A phenylalanine on a short helix sits at the heart of this site on TsaE, a tRNA threonylcarbamoyladenosine biosynthesis protein from a Deltaproteobacteria bacterium. Facing it is a 63-residue minibinder. All structures here, and all gains or losses in binding, are computed rather than measured.

Target sequence: MLNTVQLELFGLEDTHRLGRLLGQSAQDGDVLALDGPLGAGKTSLTQGLAAGLGVPGRVLSPTFAMVMVHEGGRLPLVHADLYRVGDPSELDELGWDEHVAGGGVVAVEWAGRFPGALPKDHLALRLDGLGDSRDVVLESTGPRGARWATAVLNGWRAGE

Starting binder: GFMYSPENSALVHKAANLAFEYLDKNGRDGELTEEEVEKIRDALRKSKTVEDTERYMREAFGL

A model of the two together, with the target as the first chain:
Amino acid sequence: MLNTVQLELFGLEDTHRLGRLLGQSAQDGDVLALDGPLGAGKTSLTQGLAAGLGVPGRVLSPTFAMVMVHEGGRLPLVHADLYRVGDPSELDELGWDEHVAGGGVVAVEWAGRFPGALPKDHLALRLDGLGDSRDVVLESTGPRGARWATAVLNGWRAGE
Amino acid sequence: GFMYSPENSALVHKAANLAFEYLDKNGRDGELTEEEVEKIRDALRKSKTVEDTERYMREAFGL
């Protein structure tokens, strides 16, 4: 079982490629926690994920609404951004547990703001870096996350 | 504030589409500023229909 893996991305094309592999390999009930500083590429990665799922159209960070649900791909995509969430009661008002448990693939930006809000078994992805490259740390917290990380790494290493 | 719900999903998607139209018109492919985010939230708070959202978004962003 993979617990922690490191990758290096060179440019936006690599960010989109990693996202595409995530979306192509995602299964119903998979949860991705995305963390990293502002401008690190979290939304670009999620755009790749949406493309890998076959979600039609473009994906914008849902900062203004906290959550958006995208239909039309292989699985629904629940895209959340917790940056503007003030406290746990706002998650309750949002119906957070229903979004996370309601089927499809969940991608949560700024997930580290509320670590208890995620299922115990998820895939965590942290982006960091300066200039033209990004360091990615993938950390699985259970069997679902590990399977997802393994599938992504197999595709990444094969040049897919 | 404003929060996504199944009830307002169509409004949120309309607002997102118009936000992309704005970004494209201005040669931007990046993130919205905090001021732009708040303009979208104001438009959504005032909206009861998708037609409202389109009108308010176009007014706020000069579309």

Each round edits the baseline, the best binder so far.

## Round 1

Binder Tyr4, in a loop, shares a backbone hydrogen bond with target Ala65 and touches Val67, Met68, Val69 and His99. With proline in place of Tyr4, does the binder retain less affinity?

Result: Yes, less is predicted. Pro4 touches target Ala65, Met66 and Leu94, but the hydrogen bond disappears, plausibly because proline lacks a backbone NH.

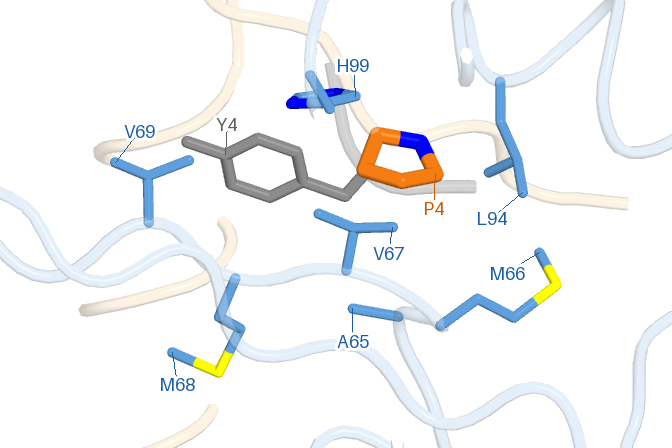
Proline in place of Tyr4 near target Ala65 and Met66, with the old side chain gray, the new orange and target residues blue. Throughout, dashed lines are the polar contacts of just the one model drawn; the text follows the consensus of the predictions, so the two can differ.

## Round 2

Binder Met3 touches target Met66, Glu90, Glu93 and Leu94; His13 contacts Met68 and Val69; Glu31 grazes Leu38 and Gly39. With arginine, lysine and aspartate in their respective places, is binding tightened or loosened?

Result: Loosened, by the look of the prediction. Arg3 keeps only Glu93, Lys13 and Asp31 hardly reach the target, and binder Tyr4 loses its backbone bond. Reduced packing may be responsible.

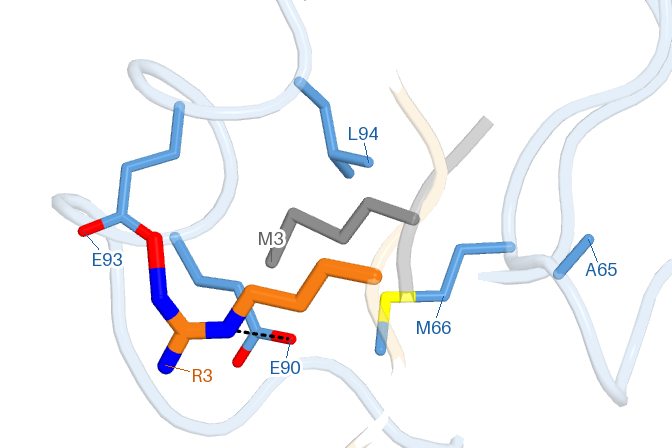
Arginine in place of Met3, near target Met66, Glu93 and Leu94.

## Round 3

Binder Asp24 and Glu38 form salt bridges with target Arg58 and Arg84, while Glu31 skims Leu38. What is the verdict on asparagine in place of Asp24, tyrosine in place of Glu31 and arginine in place of Glu38?

Result: Much looser, as modelled, with no reliable placement. Removing acidic partners for the target's arginines is a likely contributor.

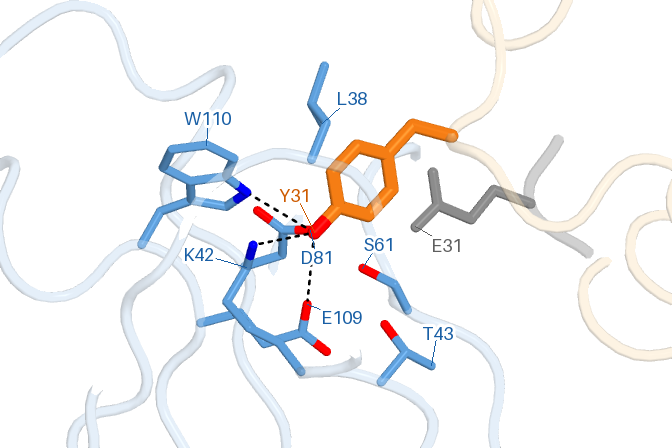
Tyrosine in place of Glu31, near target Leu38, Lys42 and Thr43.

## Round 4

Binder Asp24, on the first helix, pairs with target Arg58. Does arginine in place of Asp24 at least match the baseline?

Result: No, predicted binding falls short. Arg24 finds no steady partner, and some packing on target Val59 and Leu60 goes. Repulsion probably replaces attraction.

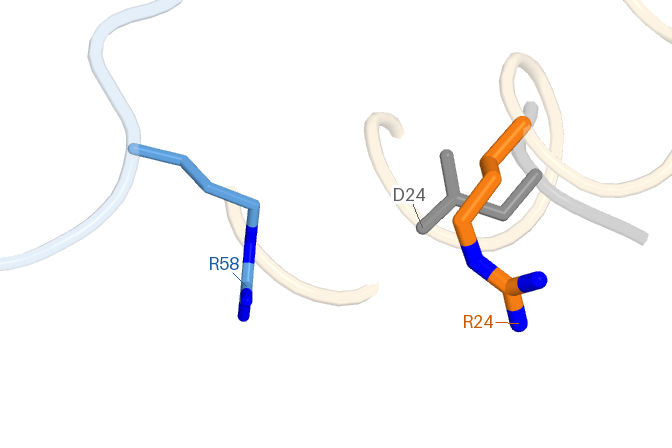
Arginine in place of Asp24, with target Arg58.

## Round 5

Binder Tyr4 and His13 hydrogen-bond to target Ala65 and Val69, and Glu34 brushes Tyr83. Asparagine, serine and glutamine in their respective places: good idea or bad?

Result: Bad; predicted binding drops sharply, and the arrangement is uncertain. Losing the rings that cover target Met68 may matter.

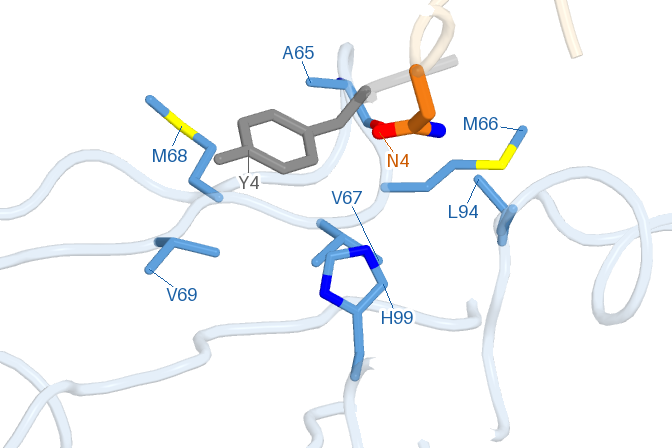
Asparagine in place of Tyr4, near target Ala65, Val67 and Met68.

## Round 6

Binder Phe20 lies across target Arg58, Val59 and Leu60, Glu31 grazes Leu38, and Ile40 meets Phe64. Are tyrosine, leucine and phenylalanine in their respective places expected to enhance or reduce affinity?

Result: Expected to reduce it greatly. No dependable pose emerges, so crowding by the larger rings is only a guess.

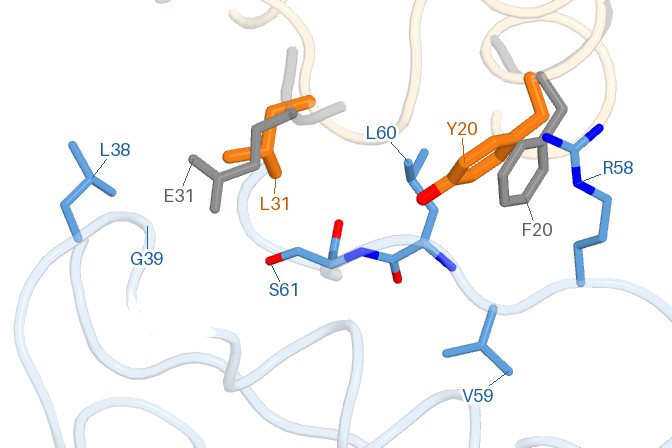
Tyrosine in place of Phe20 and leucine in place of Glu31, laid onto the earlier pose near target Leu60 and Leu38.

## Round 7

Binder Tyr4 bonds to target Ala65, while Val37 and Leu44 on the second helix touch target Phe64. With leucine, threonine and arginine in their respective places, is less affinity retained?

Result: Yes, far less is predicted, without a trustworthy pose. Added polarity and charge probably suit Phe64's nonpolar ring poorly.

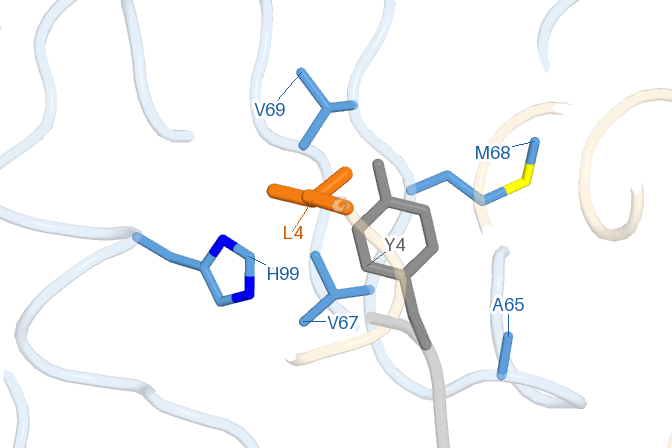
Leucine in place of Tyr4, laid onto the earlier pose near target Ala65 and Met68.

## Round 8

Binder Ala15 scarcely reaches target Phe64, and Ala16 touches Met68. Binder Arg41 lies against Phe64 and bonds to its backbone, close to target Arg84. With isoleucine in place of both alanines and leucine in place of Arg41, is binding tightened or loosened?

Result: Greatly tightened, as modelled, and this becomes the baseline. Ile15 presses on target Phe64, Ile16 spans Leu60 and Met68, and Leu41 touches Phe64 and Arg84. Binder Phe2 also gains Phe64 and Ala19 gains Leu60, though Tyr4 and Val12 lose some packing. Fuller hydrophobic cover and relief of charge repulsion probably help, but no single edit can be credited.

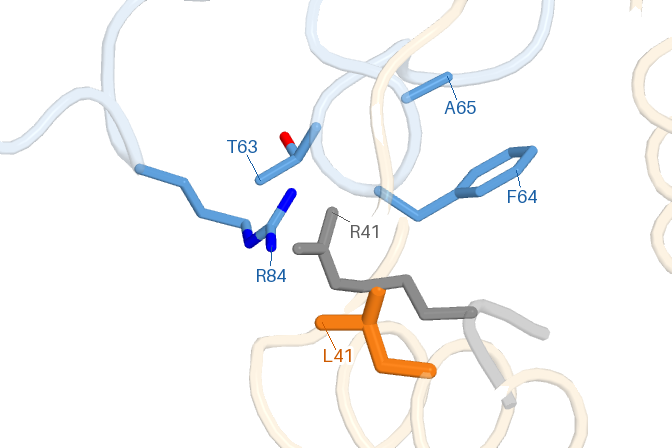
Leucine in place of Arg41, near target Phe64 and Arg84.

## Round 9

Binder Glu31, in the loop between the helices, now hydrogen-bonds to the backbone of target Thr43 and Ser44. Serine in place of Glu31: tighter, looser or the same?

Result: Tighter in the prediction, so the edit joins the baseline. Ser31 bonds to target Ser44, while binder Tyr4 and Val12 shed some packing. A small, neutral side chain may fit more easily, though the contacts alone do not explain the gain.

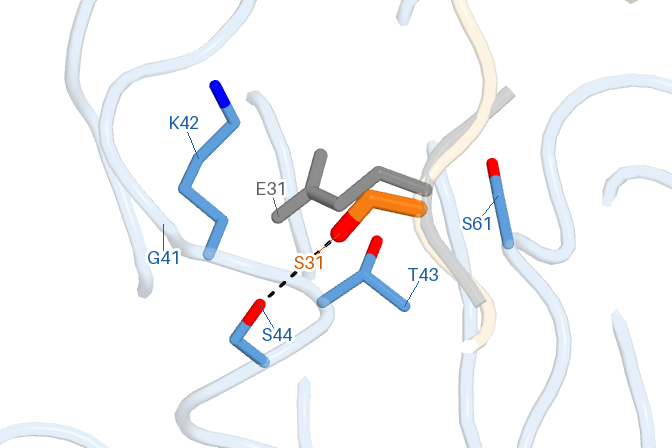
Serine in place of Glu31, near target Thr43 and Ser44.

## Round 10

Binder Phe2 contacts target Phe64, Ala65 and Arg84; Ala19 touches Leu60; Val37 meets Thr63 and Phe64. Can histidine, proline and glutamate in their respective places equal the baseline?

Result: No, computed binding falls far short, with no settled pose. Proline may distort the first helix, and glutamate would bring charge to a nonpolar patch.

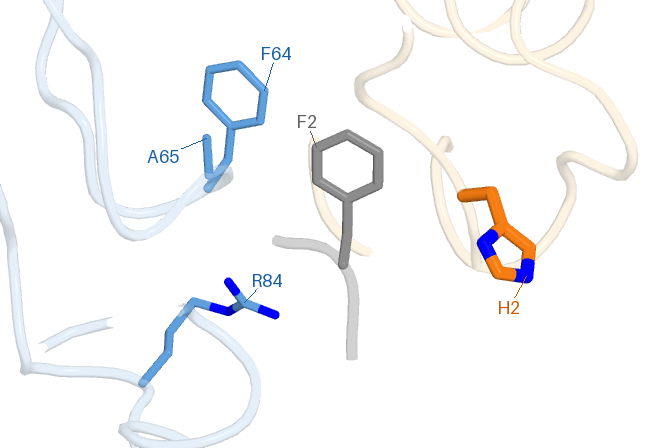
Histidine in place of Phe2, laid onto the earlier pose near target Phe64, Ala65 and Arg84.

## Round 11

Binder Ala19 rests against target Leu60. Arginine in place of Ala19: good idea or bad?

Result: Bad; modelled binding drops steeply, and placement is uncertain. A spot that suits a methyl group probably cannot accommodate a long, charged chain.

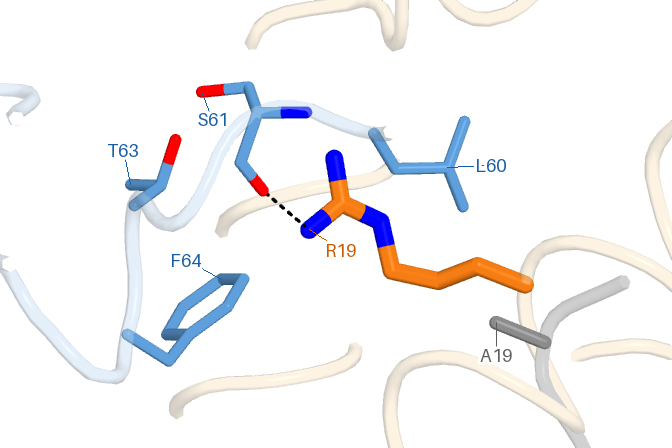
Arginine in place of Ala19, near target Leu60 and Phe64.

## Round 12

On the binder's first helix, Val12 grazes target Phe64, Leu23 grazes Leu60, and Asp24 pairs with Arg58. Is isoleucine in place of all three expected to enhance or reduce affinity?

Result: Expected to reduce it greatly. Ile12 packs against target Phe64, Ala65 and Met68, but Ile23 and Ile24 make no lasting contact. Losing the salt bridge and nearby packing may outweigh the gain.

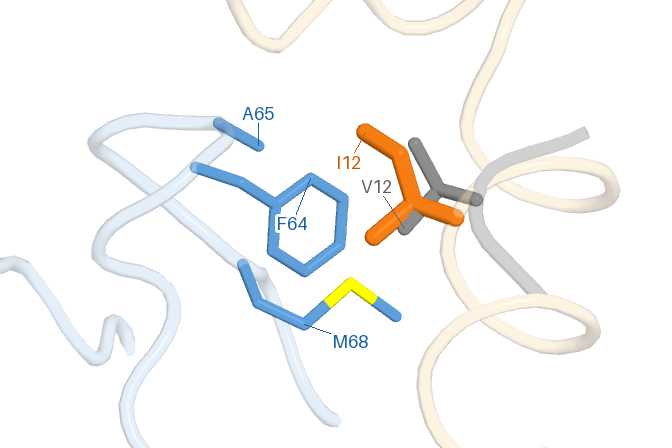
Isoleucine in place of Val12, near target Phe64, Ala65 and Met68.

## Round 13

Binder Ile40 sits against target Phe64. With arginine in place of Ile40, is less affinity retained?

Result: Yes, much less is predicted, and no convincing complex forms. Burying a charge against the ring is the likely cost.

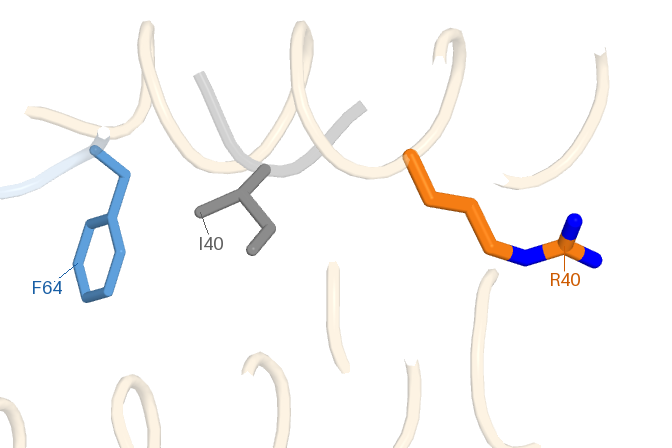
Arginine in place of Ile40, laid onto the earlier pose beside target Phe64.

## Round 14

Binder Phe20 covers target Arg58 through Leu60, Asp24 pairs with Arg58, and Ile40 touches Phe64. With isoleucine, asparagine and valine in their respective places, does binding tighten or loosen?

Result: It loosens greatly in the model. Ile20 misses target Val59, Asn24 offers Arg58 only a hydrogen bond, and Val40 still touches Phe64. Smaller side chains and the missing charge pair probably weaken the grip.

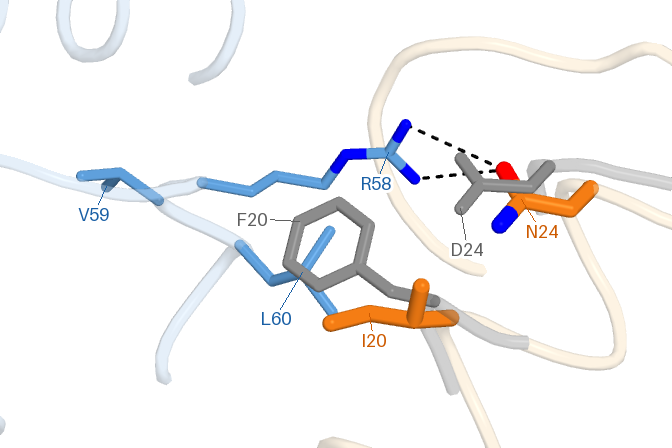
Isoleucine in place of Phe20 and asparagine in place of Asp24, near target Arg58, Val59 and Leu60.

## Round 15

Binder Ile15 touches target Phe64, Leu23 brushes Leu60, and Ser31 bonds to Ser44. What is the verdict on tyrosine, methionine and isoleucine in their respective places?

Result: Far looser, as computed, with the pose in doubt. Isoleucine cannot supply serine's hydroxyl, and tyrosine may crowd Phe64.

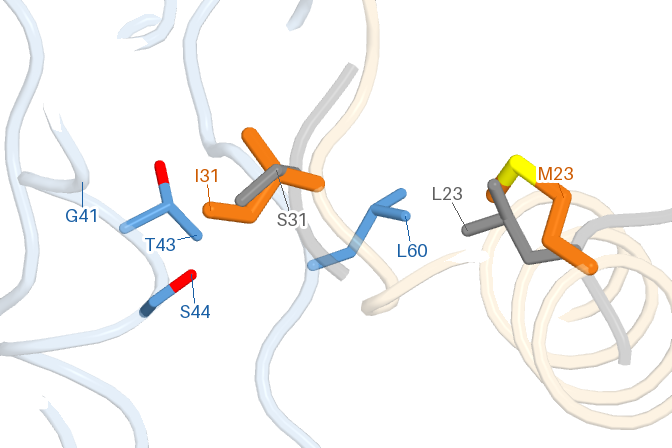
Isoleucine in place of Ser31 and methionine in place of Leu23, laid onto the earlier pose near target Ser44 and Leu60.

## Round 16

Binder Ala19 touches target Leu60. Does tyrosine in place of Ala19 clear the bar set by the baseline?

Result: No, predicted affinity falls far short. Tyr19 still touches Leu60, but despite added packing elsewhere, hydrogen bonds to target Ser44, Ser61 and Arg84 vanish. As with arginine, bulk probably disturbs the fit.

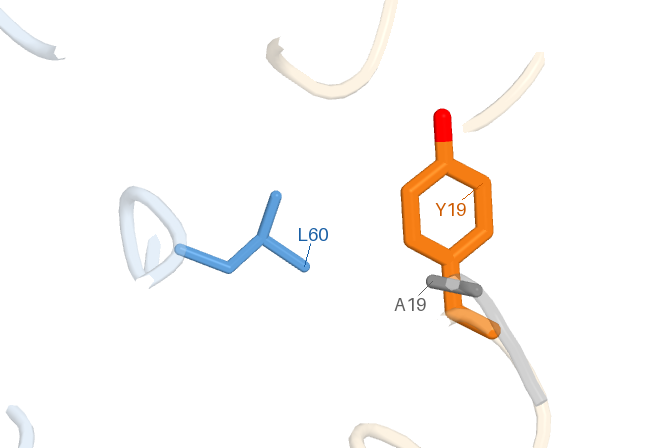
Tyrosine in place of Ala19, beside target Leu60.

## Round 17

Binder Lys46, on the second helix, has no regular target contact. Arginine in place of Lys46: good idea or bad?

Result: Neither, really. Predicted binding holds about steady, and the baseline keeps lysine. Arg46 has the same charge and likewise lacks a target partner, which presumably explains it.

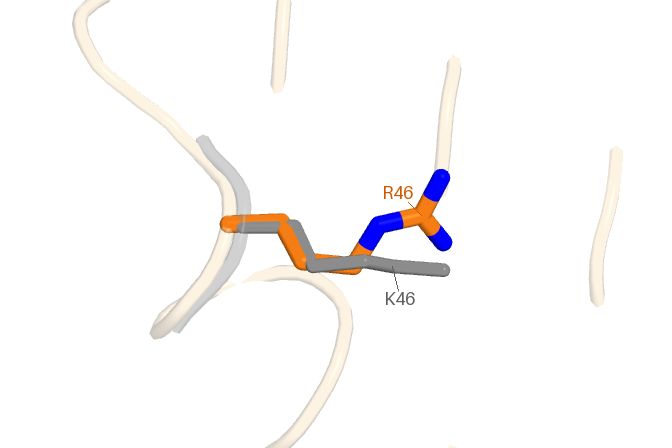
Arginine in place of Lys46, with no target residue close enough to draw.

## Round 18

Binder Phe20 covers target Arg58 through Leu60, Leu23 skims Leu60, and Glu34 now touches Leu38 and bonds to Tyr83. Are tyrosine, valine and histidine in their respective places expected to enhance or reduce affinity?

Result: Expected to reduce it sharply, with no secure placement. Tyr20 also appears in round 6, hinting that its hydroxyl fits poorly, but it is never tested alone.

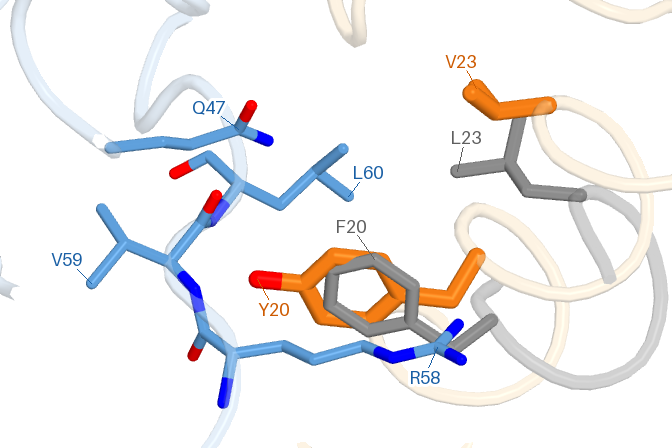
Tyrosine in place of Phe20 and valine in place of Leu23, laid onto the earlier pose near target Arg58 and Leu60.

## Round 19

Binder Phe20 rests on target Arg58 through Leu60, Gly30 shares a backbone bond with Ser61, and Leu44 now only grazes Phe64. With arginine, methionine and valine in their respective places, is less affinity retained?

Result: Yes, far less by computation, and the pose is unresolved. Arg20 may repel target Arg58, and the binder's loop may need glycine's flexibility.

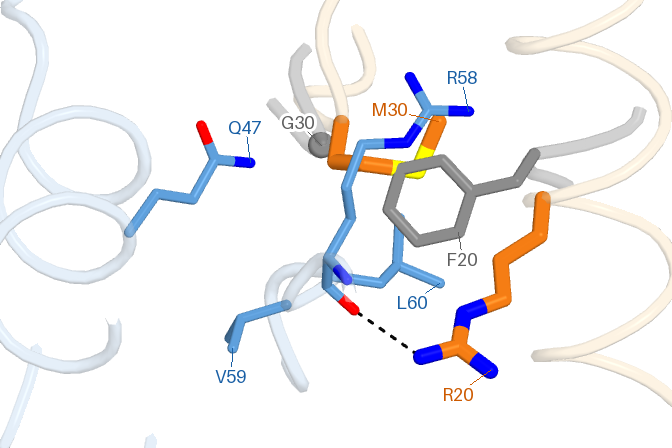
Methionine in place of Gly30 and arginine in place of Phe20, near target Gln47, Arg58 and Leu60.

## What do the predictions favor?

The best design comes from round 9 and carries Ile15, Ile16, Ser31 and Leu41. It is predicted to bind far better than the start, with a confidently modelled interface.

Final binder: GFMYSPENSALVHKIINLAFEYLDKNGRDGSLTEEEVEKILDALRKSKTVEDTERYMREAFGL

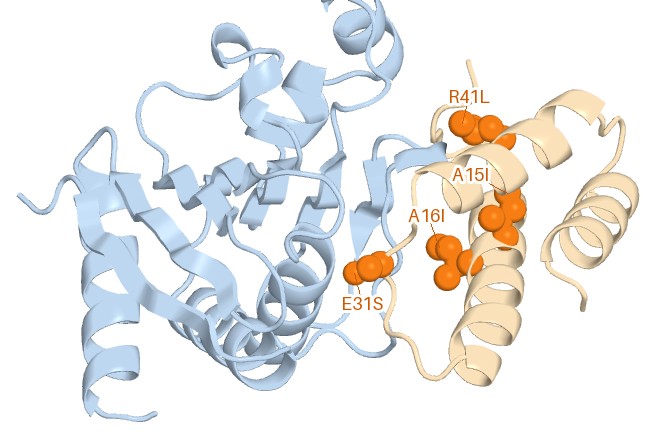
The whole final complex, with the target pale blue, the binder pale orange and side chains that differ from the start as orange spheres.

The predictions favor a nonpolar enclosure for target Phe64, supplied by binder Phe2, Ile15, Val37, Ile40 and Leu41. Target Leu60 takes similar cover from Ile16, Phe20 and Leu32, with a small residue at position 19.

Polar contacts frame this core. An acid at binder position 24 pairs with target Arg58, a small hydrogen-bonding residue at 31 meets Ser44, and Glu34 bonds to Tyr83. The backbones of binder Tyr4 and Gly30 engage target Ala65 and Ser61.

Single edits argue against proline at binder position 4, bulk at 19, and positive charge at 24 or 40. Keeping Phe20 also looks favorable, although that evidence comes only from combined edits.